User: The target is an outer membrane lipoprotein omp10 homolog from Pseudomonadota, possibly just one domain. How does this antibody Fv sit on it?

Target: MKPFAILTLLATAAALASCQSQPRELRPMSSAPQATGVEGSWVDPNGIVSTFAGGTFSTRTTDTNQLLASGNYVNVSPTLVEINMTSLVRNTQSKVNCALATPAQLNCTTDSGAQFSLARRG

Starting design: VH: EVQLQESGPSLVKPSQTLSLTCSVTGDSITEGTYNWIRKFPGNKLEYMGYIYGNGIIYYNPSLKSRISITRDTSKNQYYLQLNSVTTEDTATYYCARVEPSTGMEYWGQGTTLTVSS VL: DVLMTQTPLSLPVSLGDQASISCRSSQSLNETFDITFLEWYLQKPGQSPKLLIYKVSNRDSGVPDRFSGSGSGTDFTLKISRVEAEDLGVYYCFQSSQEPATFGAGTKLELK

Modelled complex:
């Protein structure tokens, strides 16, 4: 269940405020570019599932469904996402940048330079 | 239970293309991650690459210009192709499957391939 | 690439000895999704490699409890509390936390 739900509400609220919001020129078509691309579930070659939903990121094992890490993500562009996550095992923080190489493949690089790929599940 | 078996020629001449098949039973090759590994004389292991998911492929950069991994889902087989081989490609070649969240649980028996004139 | 350095490369033992094999990675393995995919494999003569330990310290199904794995970051250890004849062979550490996945050079456990 990964609906995009929020984008339309922001535009109307900002219009009522006296403060100039960046949505004005928005950018175009902001018509939901952020809600596409990465939303859903993805699996790495070791069988670890990552879920992107509504700005929230989580990583779980496929065998026991154990939550391993969680955090948030922002779309840097229609094909680039930045993930800020906290390890629940070590209580550490990390940043991962992922690019959509295709609609079904994400290529990711950690802040230490480690690289890995995710396949869209299902 | 998942079983893997390598097959292909045991001898290839230098400059030719090495081609191997891994036949998989007990699960679909569209499920999981399927690997090629080789062992050189002297017992050094090299991870060569994988195919998984809906066909995502990875090649070890040391082999990138020469390696190709493909699959045929209707035959439940995946393939290794290595171009322009030299005697340094003489090795025992293994196919192996990752058990999710664990490691390479399932290995073929290995097939020894010699590159010589 | 992550270099996996095993020591020793040859480990002569008597049956019943404790054995300890070290594996050191050139980069920390604790980073990607906070999971350390560090594994130990045994290859006995004439056989394919067999998974012994996964995620640093978990024994695979059917692996005797005399095998234990430990470590974090860059330093990992496999211990065998009492070596039996069936334990002889070449031990490899392996990481798949970062691409390309890489093996150590192997440690041959052999009788004195």
């Amino acid at each position: 269940m990964k609906p995009f739900a929020i984008l339309t509400l922001l535009a109307t609220a900002a219009a009522l405020a006296s403060c100039q919001s960046q949505p004005r020129e928005l950018r175009p078509m902001s018509s939901a570019p952020q809600a596409t691309g990465v939303e859903g579930s993805w699996v790495d070659p070791n069988g670890i599932v990552s879920t992107f939903a509504g700005g929230t990121f989580s990583t779980r094992t496929t065998d026991t469904n154990q939550l391993l890490a969680s955090g948030n993500y922002v779309n840097v562009s229609p094909t680039l996402v930045e993930i800020n996550m906290t390890s629940l095992v070590r209580n550490t923080q990390s940043k991962v940048n992922c690019a959509l190489a295709t609609p079904a493949q994400l290529n990711c690089t950690t802040d230490s330079g480690a690289q890995f790929s995710l396949a869209r599940r299902g | 239970e998942v079983q893997l078996q390598e097959s292909g020629p045991s001898l290839v001449k230098p400059s030719q293309t090495l081609s191997l098949t891994c036949s998989v039973t007990g699960d679909s090759i569209t499920e999981g991650t399927y690997n090629w590994i080789r062992k050189f004389p002297g017992n050094k292991l090299e991870y060569m690459g994988y195919i998984y998911g809906n066909g995502i492929i990875y090649y070890n950069p040391s082999l990138k210009s020469r390696i190709s991994i493909t699959r045929d889902t209707s035959k439940n087989q995946y393939y290794l192709q290595l171009n322009s081989v030299t005697t340094e490609d003489t090795a025992t070649y293994y196919c192996a499957r990752v058990e999710p969240s664990t490691g390479m649980e399932y290995w073929g028996q290995g097939t020894t391939l010699t590159v010589s004139s | 690439d992550v270099l996996m350095t095993q020591t020793p490369l040859s480990l002569p033992v008597s049956l019943g000895d404790q054995a300890s094999i070290s594996c050191r990675s050139s980069q920390s393995l604790n980073e990607t999704f906070d999971i350390t995919f560090l594994e130990w494999y045994l290859q006995k003569p004439g056989q394919s490699p067999k998974l012994l330990i996964y995620k640093v310290s978990n024994r695979d199904s059917g692996v005797p409890d005399r095998f234990s794995g430990s470590g974090s970051g860059t330093d990992f250890t496999l211990k065998i509390s009492r070596v039996e004849a069936e334990d002889l062979g070449v031990y490899y550490c392996f990481q798949s936390s970062q691409e390309p996945a890489t093996f150590g050079a192997g440690t041959k456990l052999e009788l004195k």

Advisor: Structures and binding effects here are all computed, not measured. Numbering is sequential along each chain.

Heavy Thr33, Tyr50 and Tyr52 surround the target's Pro45, while heavy Ser101 and light Ser96 hydrogen-bond to neighbouring Asn46. Light CDR1 covers the target's hydrophobic Ile48, Leu68 and Phe116, and its Asp34 forms a salt bridge with target Arg90. Light Glu99 pairs backbones with target Gln115.

User: What does heavy Y50V/light E31Y do?

Advisor: Predicted binding is far weaker. Heavy Tyr50 rests against the target's Pro45, and light Glu31 hydrogen-bonds to target Ser112, though close to the like charge of Asp111. The variant cannot be placed reliably, so its contacts are unknown and neither mutation can be singled out.

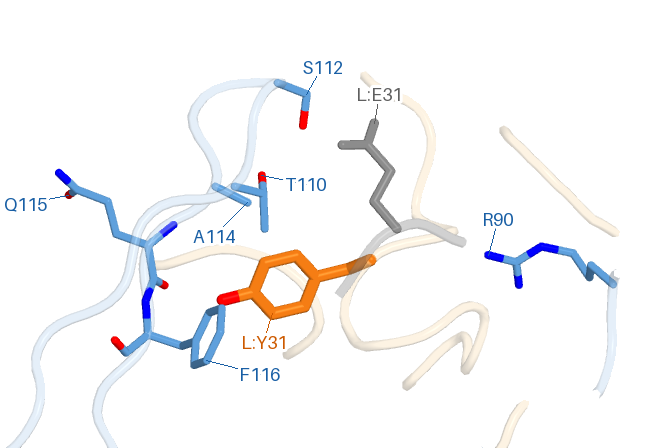
Light E31Y overlaid on the earlier pose near target Arg90, Ser112 and Phe116, with the old side chain gray, the new one orange and target residues blue. These views use one predicted model apiece and draw its polar contacts as dashes; the text counts only contacts that most of the models share.

User: And light T32I?

Advisor: The rank is about the same. Isoleucine keeps threonine's contact with target Phe116 and adds Ala114, while light Phe33 trades target Phe57 and Met85 for Ile48. Gains and losses may cancel. The starting sequence remains the working design.

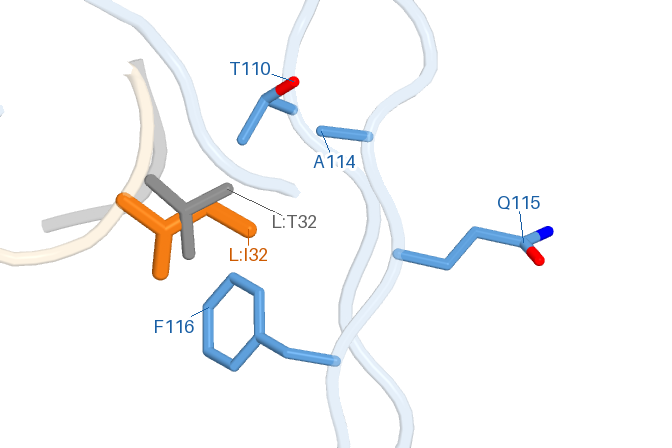
Light T32I beside target Ala114 and Phe116.

User: What about heavy Y50I alone?

Advisor: It is predicted to impair binding, and again the pose is uncertain. Aromatic rings stack well against proline, so a branched aliphatic side chain may be a poor substitute beside the target's Pro45. Tyrosine stays.

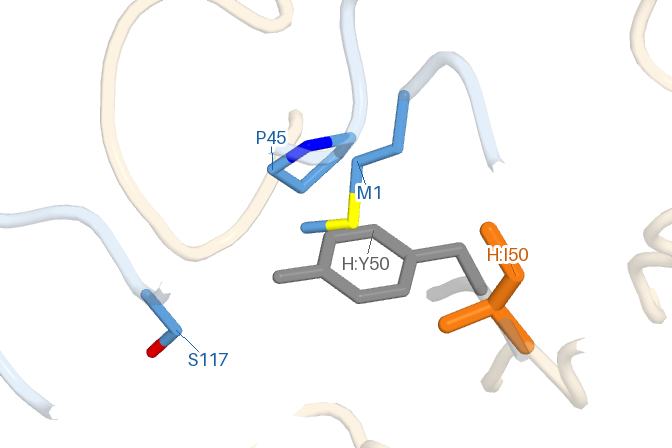
Heavy Y50I near target Pro45 and Ser117.

User: How does light E99L/A101F fare?

Advisor: It ranks higher and becomes the working design. Leu99 preserves the backbone hydrogen bond to target Gln115 and adds contact with Phe116. Phe101 reaches target Pro45, where alanine makes no lasting contact. Both plausibly bury more nonpolar surface, but their shares of the gain cannot be separated.

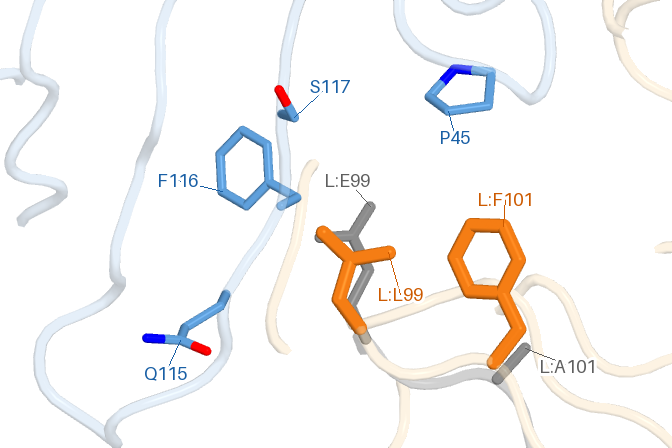
Light E99L/A101F with target Pro45, Gln115 and Phe116.

User: Suppose the next step is heavy Y50L/light F101L.

Advisor: Predicted affinity decreases sharply, so both rings stay. Heavy Leu50 still meets the target's Pro45, but light Leu101 only grazes it. Heavy Thr33 loses its hold on that proline and heavy Ile56 leaves target Gln105, although heavy Asn54 gains a hydrogen bond to the target's Arg120 backbone. The enclosure around Pro45 seems to loosen, through either mutation or both.

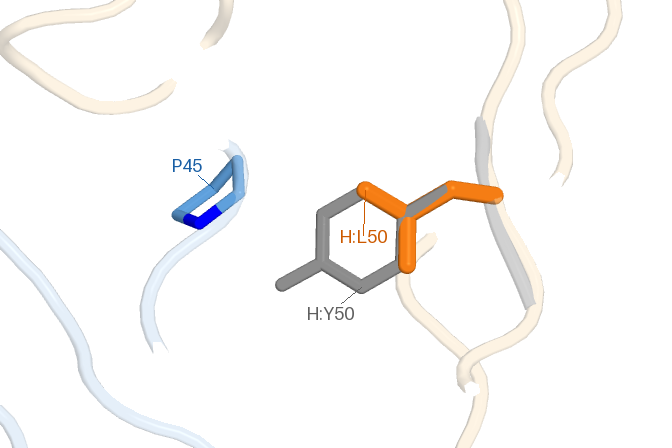
Heavy Y50L beside target Pro45, with the old binder overlaid on the new pose.

User: What happens with heavy P100N?

Advisor: It ranks far lower and is dropped. Proline only brushes target Asn46, Gly47 and Thr62. Asparagine contacts target Asp63, and heavy Tyr52 and Asn54 gain hydrogen bonds, so the contacts do not explain the loss. Proline's constrained backbone may help shape heavy CDR3.

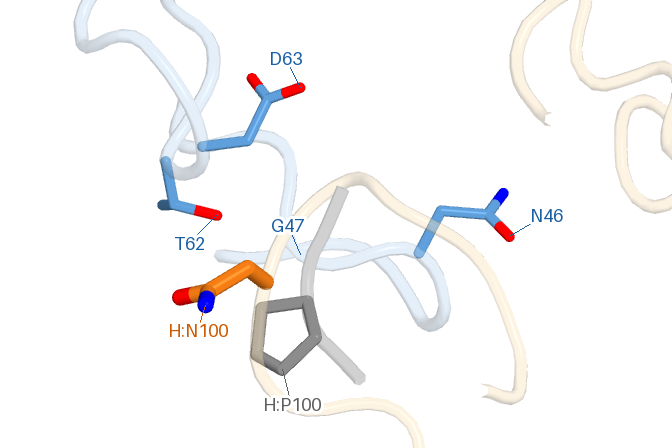
Heavy P100N near target Asn46, Gly47, Thr62 and Asp63.

User: And heavy Y58V?

Advisor: Predicted binding is stronger, and Val58 joins the working design. The tyrosine has no persistent target contact, and valine merely skims target Gln105 and Ser117. Heavy Asn54 gains its bond to the target's Arg120 backbone, perhaps because less bulk lets the loop settle. That bond also appears in lower-ranking variants, however, so it is not sufficient by itself.

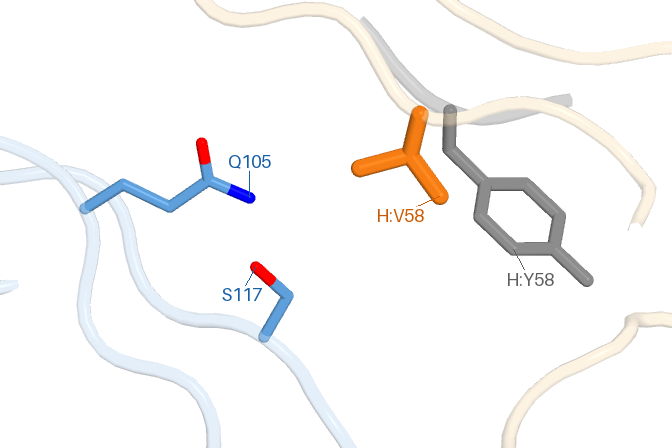
Heavy Y58V near target Gln105 and Ser117.

User: What does heavy T33E do?

Advisor: It is predicted to weaken binding greatly, leaving no dependable pose. Threonine both touches the target's Pro45 and hydrogen-bonds to its backbone. Glutamate is longer and, when charged, cannot donate a side-chain hydrogen bond, which probably suits this spot poorly. Thr33 stays.

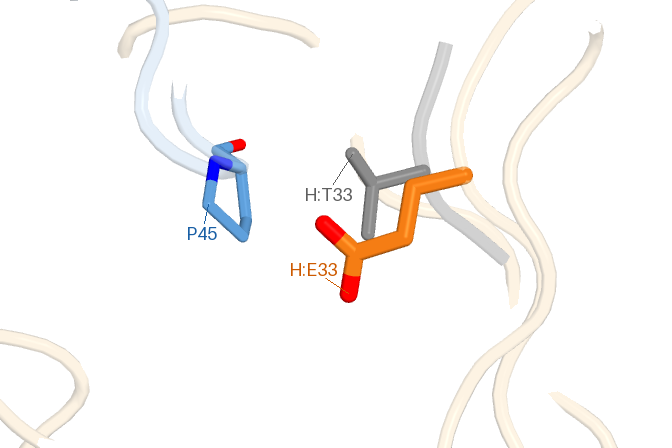
Heavy T33E beside target Pro45.

User: How about heavy P100L/light F33L?

Advisor: The pair ranks much lower and is discarded. Heavy Leu100, like proline, makes only glancing contact, and heavy Ser101 gains a hydrogen bond to the target's Asn46 backbone. Light Leu33 retains target Asp44, Ile48 and Phe116 but loses Thr59 and Leu118, which phenylalanine reaches. Reduced packing could matter, but so could removing the proline, already costly in P100N.

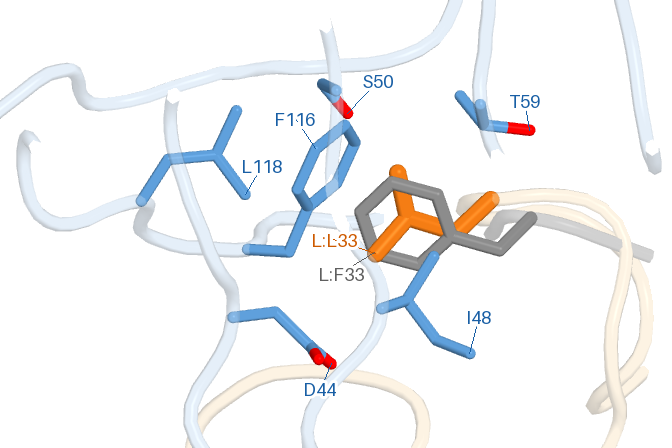
Light F33L among target Asp44, Ile48, Thr59, Phe116 and Leu118.

User: What comes of heavy I57T?

Advisor: Predicted affinity increases, and Thr57 is carried forward. Both side chains lie at the fringe of target Gln105, so the contacts offer no explanation. A smaller, polar residue may simply suit this edge better.

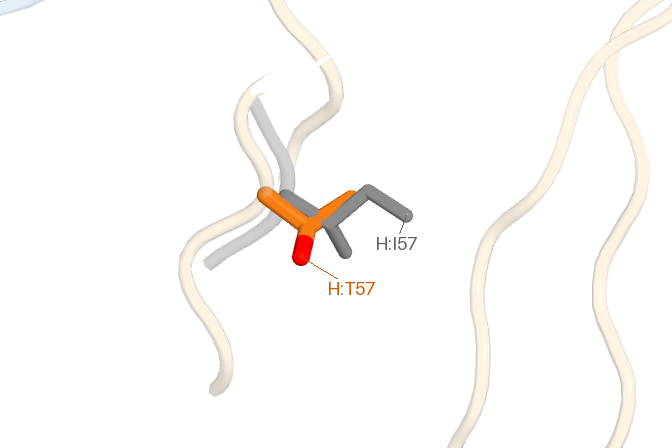
Heavy I57T, with no target residue close enough to be drawn.

User: And light I35F/F101D?

Advisor: Predicted binding is much weaker, with no trustworthy pose, so neither is kept. In the working design, light Ile35 sits against target Leu68 and light Phe101 against Pro45. A larger ring might crowd the first site, and aspartate brings charge to the nonpolar second. Either could be responsible.

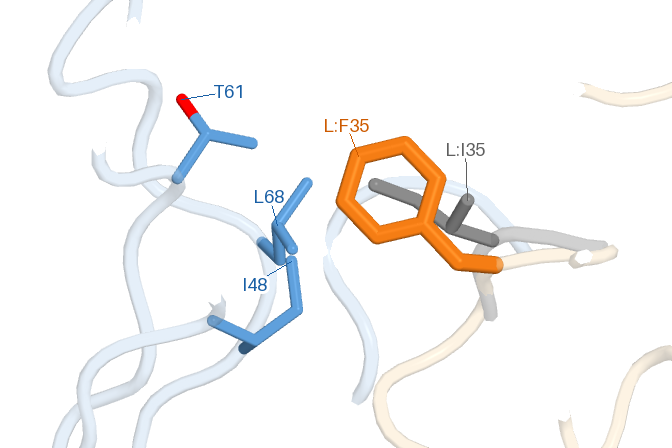
Light I35F overlaid on the earlier pose near target Ile48, Thr61 and Leu68.

User: Does light T32I behave differently in the current working design?

Advisor: Predicted binding is again essentially unchanged. Isoleucine adds target Ala114 to the Phe116 contact, and the backbone of heavy Thr57 gains a hydrogen bond to target Gln105. Extra contacts need not raise the rank, and light Thr32 stays.

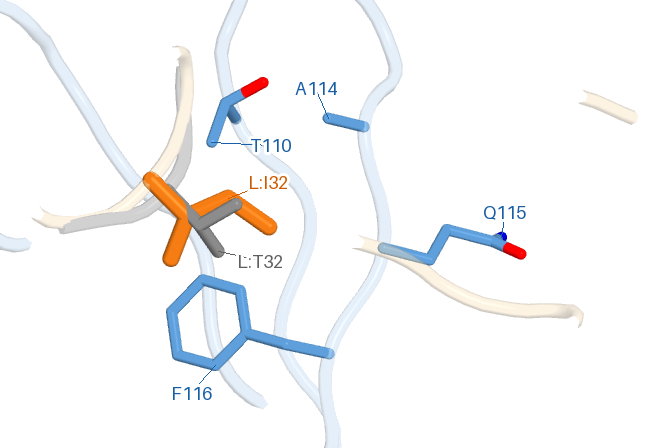
Light T32I next to target Ala114, Gln115 and Phe116.

User: What about heavy P100F?

Advisor: This step is predicted to impair binding severely. Where proline brushes target Asn46 and Gly47, phenylalanine presses against Thr62 and Asp63. Heavy Val98 now touches Asn46, but heavy Ser101 gives up its backbone pairing with that residue and bonds to Thr62 instead. Every variant lacking Pro100 ranks far lower, which supports a role in loop shape. Proline remains.

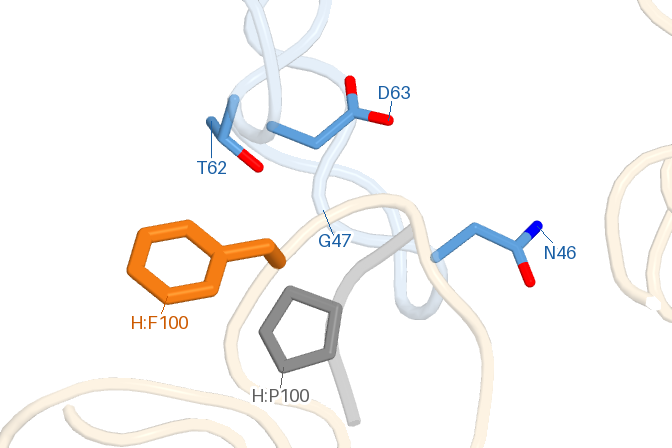
Heavy P100F near target Asn46, Gly47, Thr62 and Asp63.

User: And heavy S101M?

Advisor: It is predicted to strengthen binding and enters the working design. Methionine keeps serine's backbone bond to target Asn46 and its contact with Asp63, while extending to Gly47, Ile48 and Thr61. The long, flexible side chain probably fills space that serine leaves open. Elsewhere, heavy Thr57 bonds to target Gln105 and light Thr32 reaches Ala114, while light Phe33 loses Thr59 and light Asp34 packs less against Arg90.

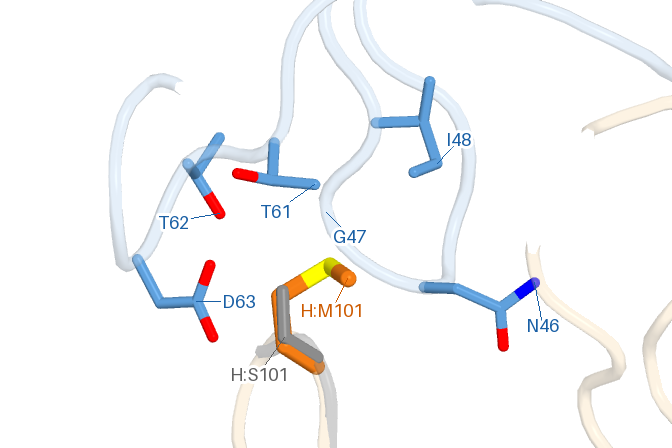
Heavy S101M with target Asn46, Gly47, Ile48, Thr61 and Asp63.

User: How does heavy I56R fare?

Advisor: It ranks lower, so isoleucine stays. Arginine retains target Ala104 and Ala119 but loses Gln105, and heavy Thr33 loses its hydrogen bond to the target's Pro45 backbone. A compact hydrophobic residue seems to fit these alanines better than a long charged one.

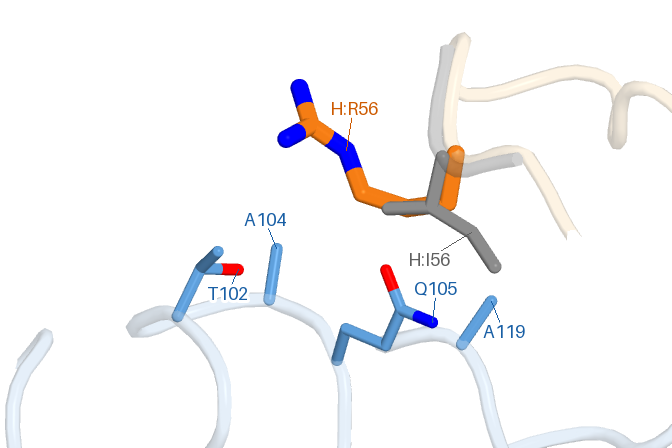
Heavy I56R near target Ala104, Gln105 and Ala119.

User: Which design ranks highest overall?

Advisor: The one carrying heavy I57T/Y58V/S101M and light E99L/A101F. It ranks far higher than the start, and its interface is predicted with confidence.

Final design: VH: EVQLQESGPSLVKPSQTLSLTCSVTGDSITEGTYNWIRKFPGNKLEYMGYIYGNGITVYNPSLKSRISITRDTSKNQYYLQLNSVTTEDTATYYCARVEPMTGMEYWGQGTTLTVSS VL: DVLMTQTPLSLPVSLGDQASISCRSSQSLNETFDITFLEWYLQKPGQSPKLLIYKVSNRDSGVPDRFSGSGSGTDFTLKISRVEAEDLGVYYCFQSSQLPFTFGAGTKLELK

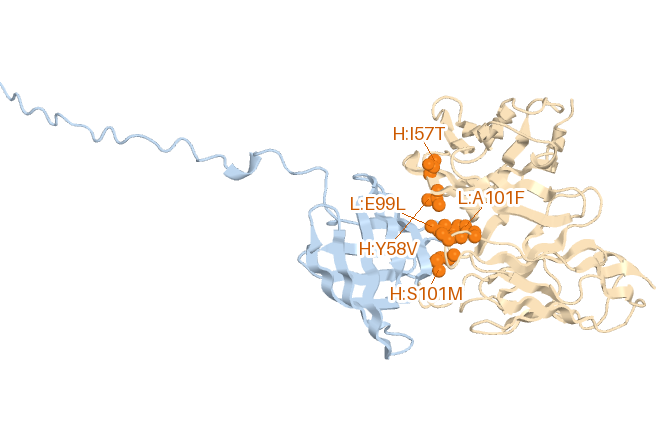
The whole final complex, with the target pale blue, the binder pale orange and side chains that differ from the start as orange spheres.

User: So what does this target want from a binder?

Advisor: The predictions favor enclosing the target's Pro45 with a small hydrogen-bond donor at heavy 33 and aromatic rings at heavy 50 and light 101, though the latter is only tested alongside other mutations. By target Asn46, they favor proline at heavy 100, followed by a methionine that keeps the backbone bond and reaches Ile48. Heavy CDR2 does best with hydrophobic Ile56 and the smaller Thr57 and Val58.

In the favored design, light Phe33, Ile35, Phe37 and Leu99 cover the target's Ile48, Leu68 and Phe116, with light Ser96 bonding to Asn46 and light Asp34 pairing with Arg90, although none of these is tested alone. Light 32 accepts threonine or isoleucine.

The predictions argue against placing charge beside the target's Pro45 or at heavy 56, trading the rings around Pro45 for aliphatic side chains, and replacing heavy Pro100, even when the substitute makes more contact.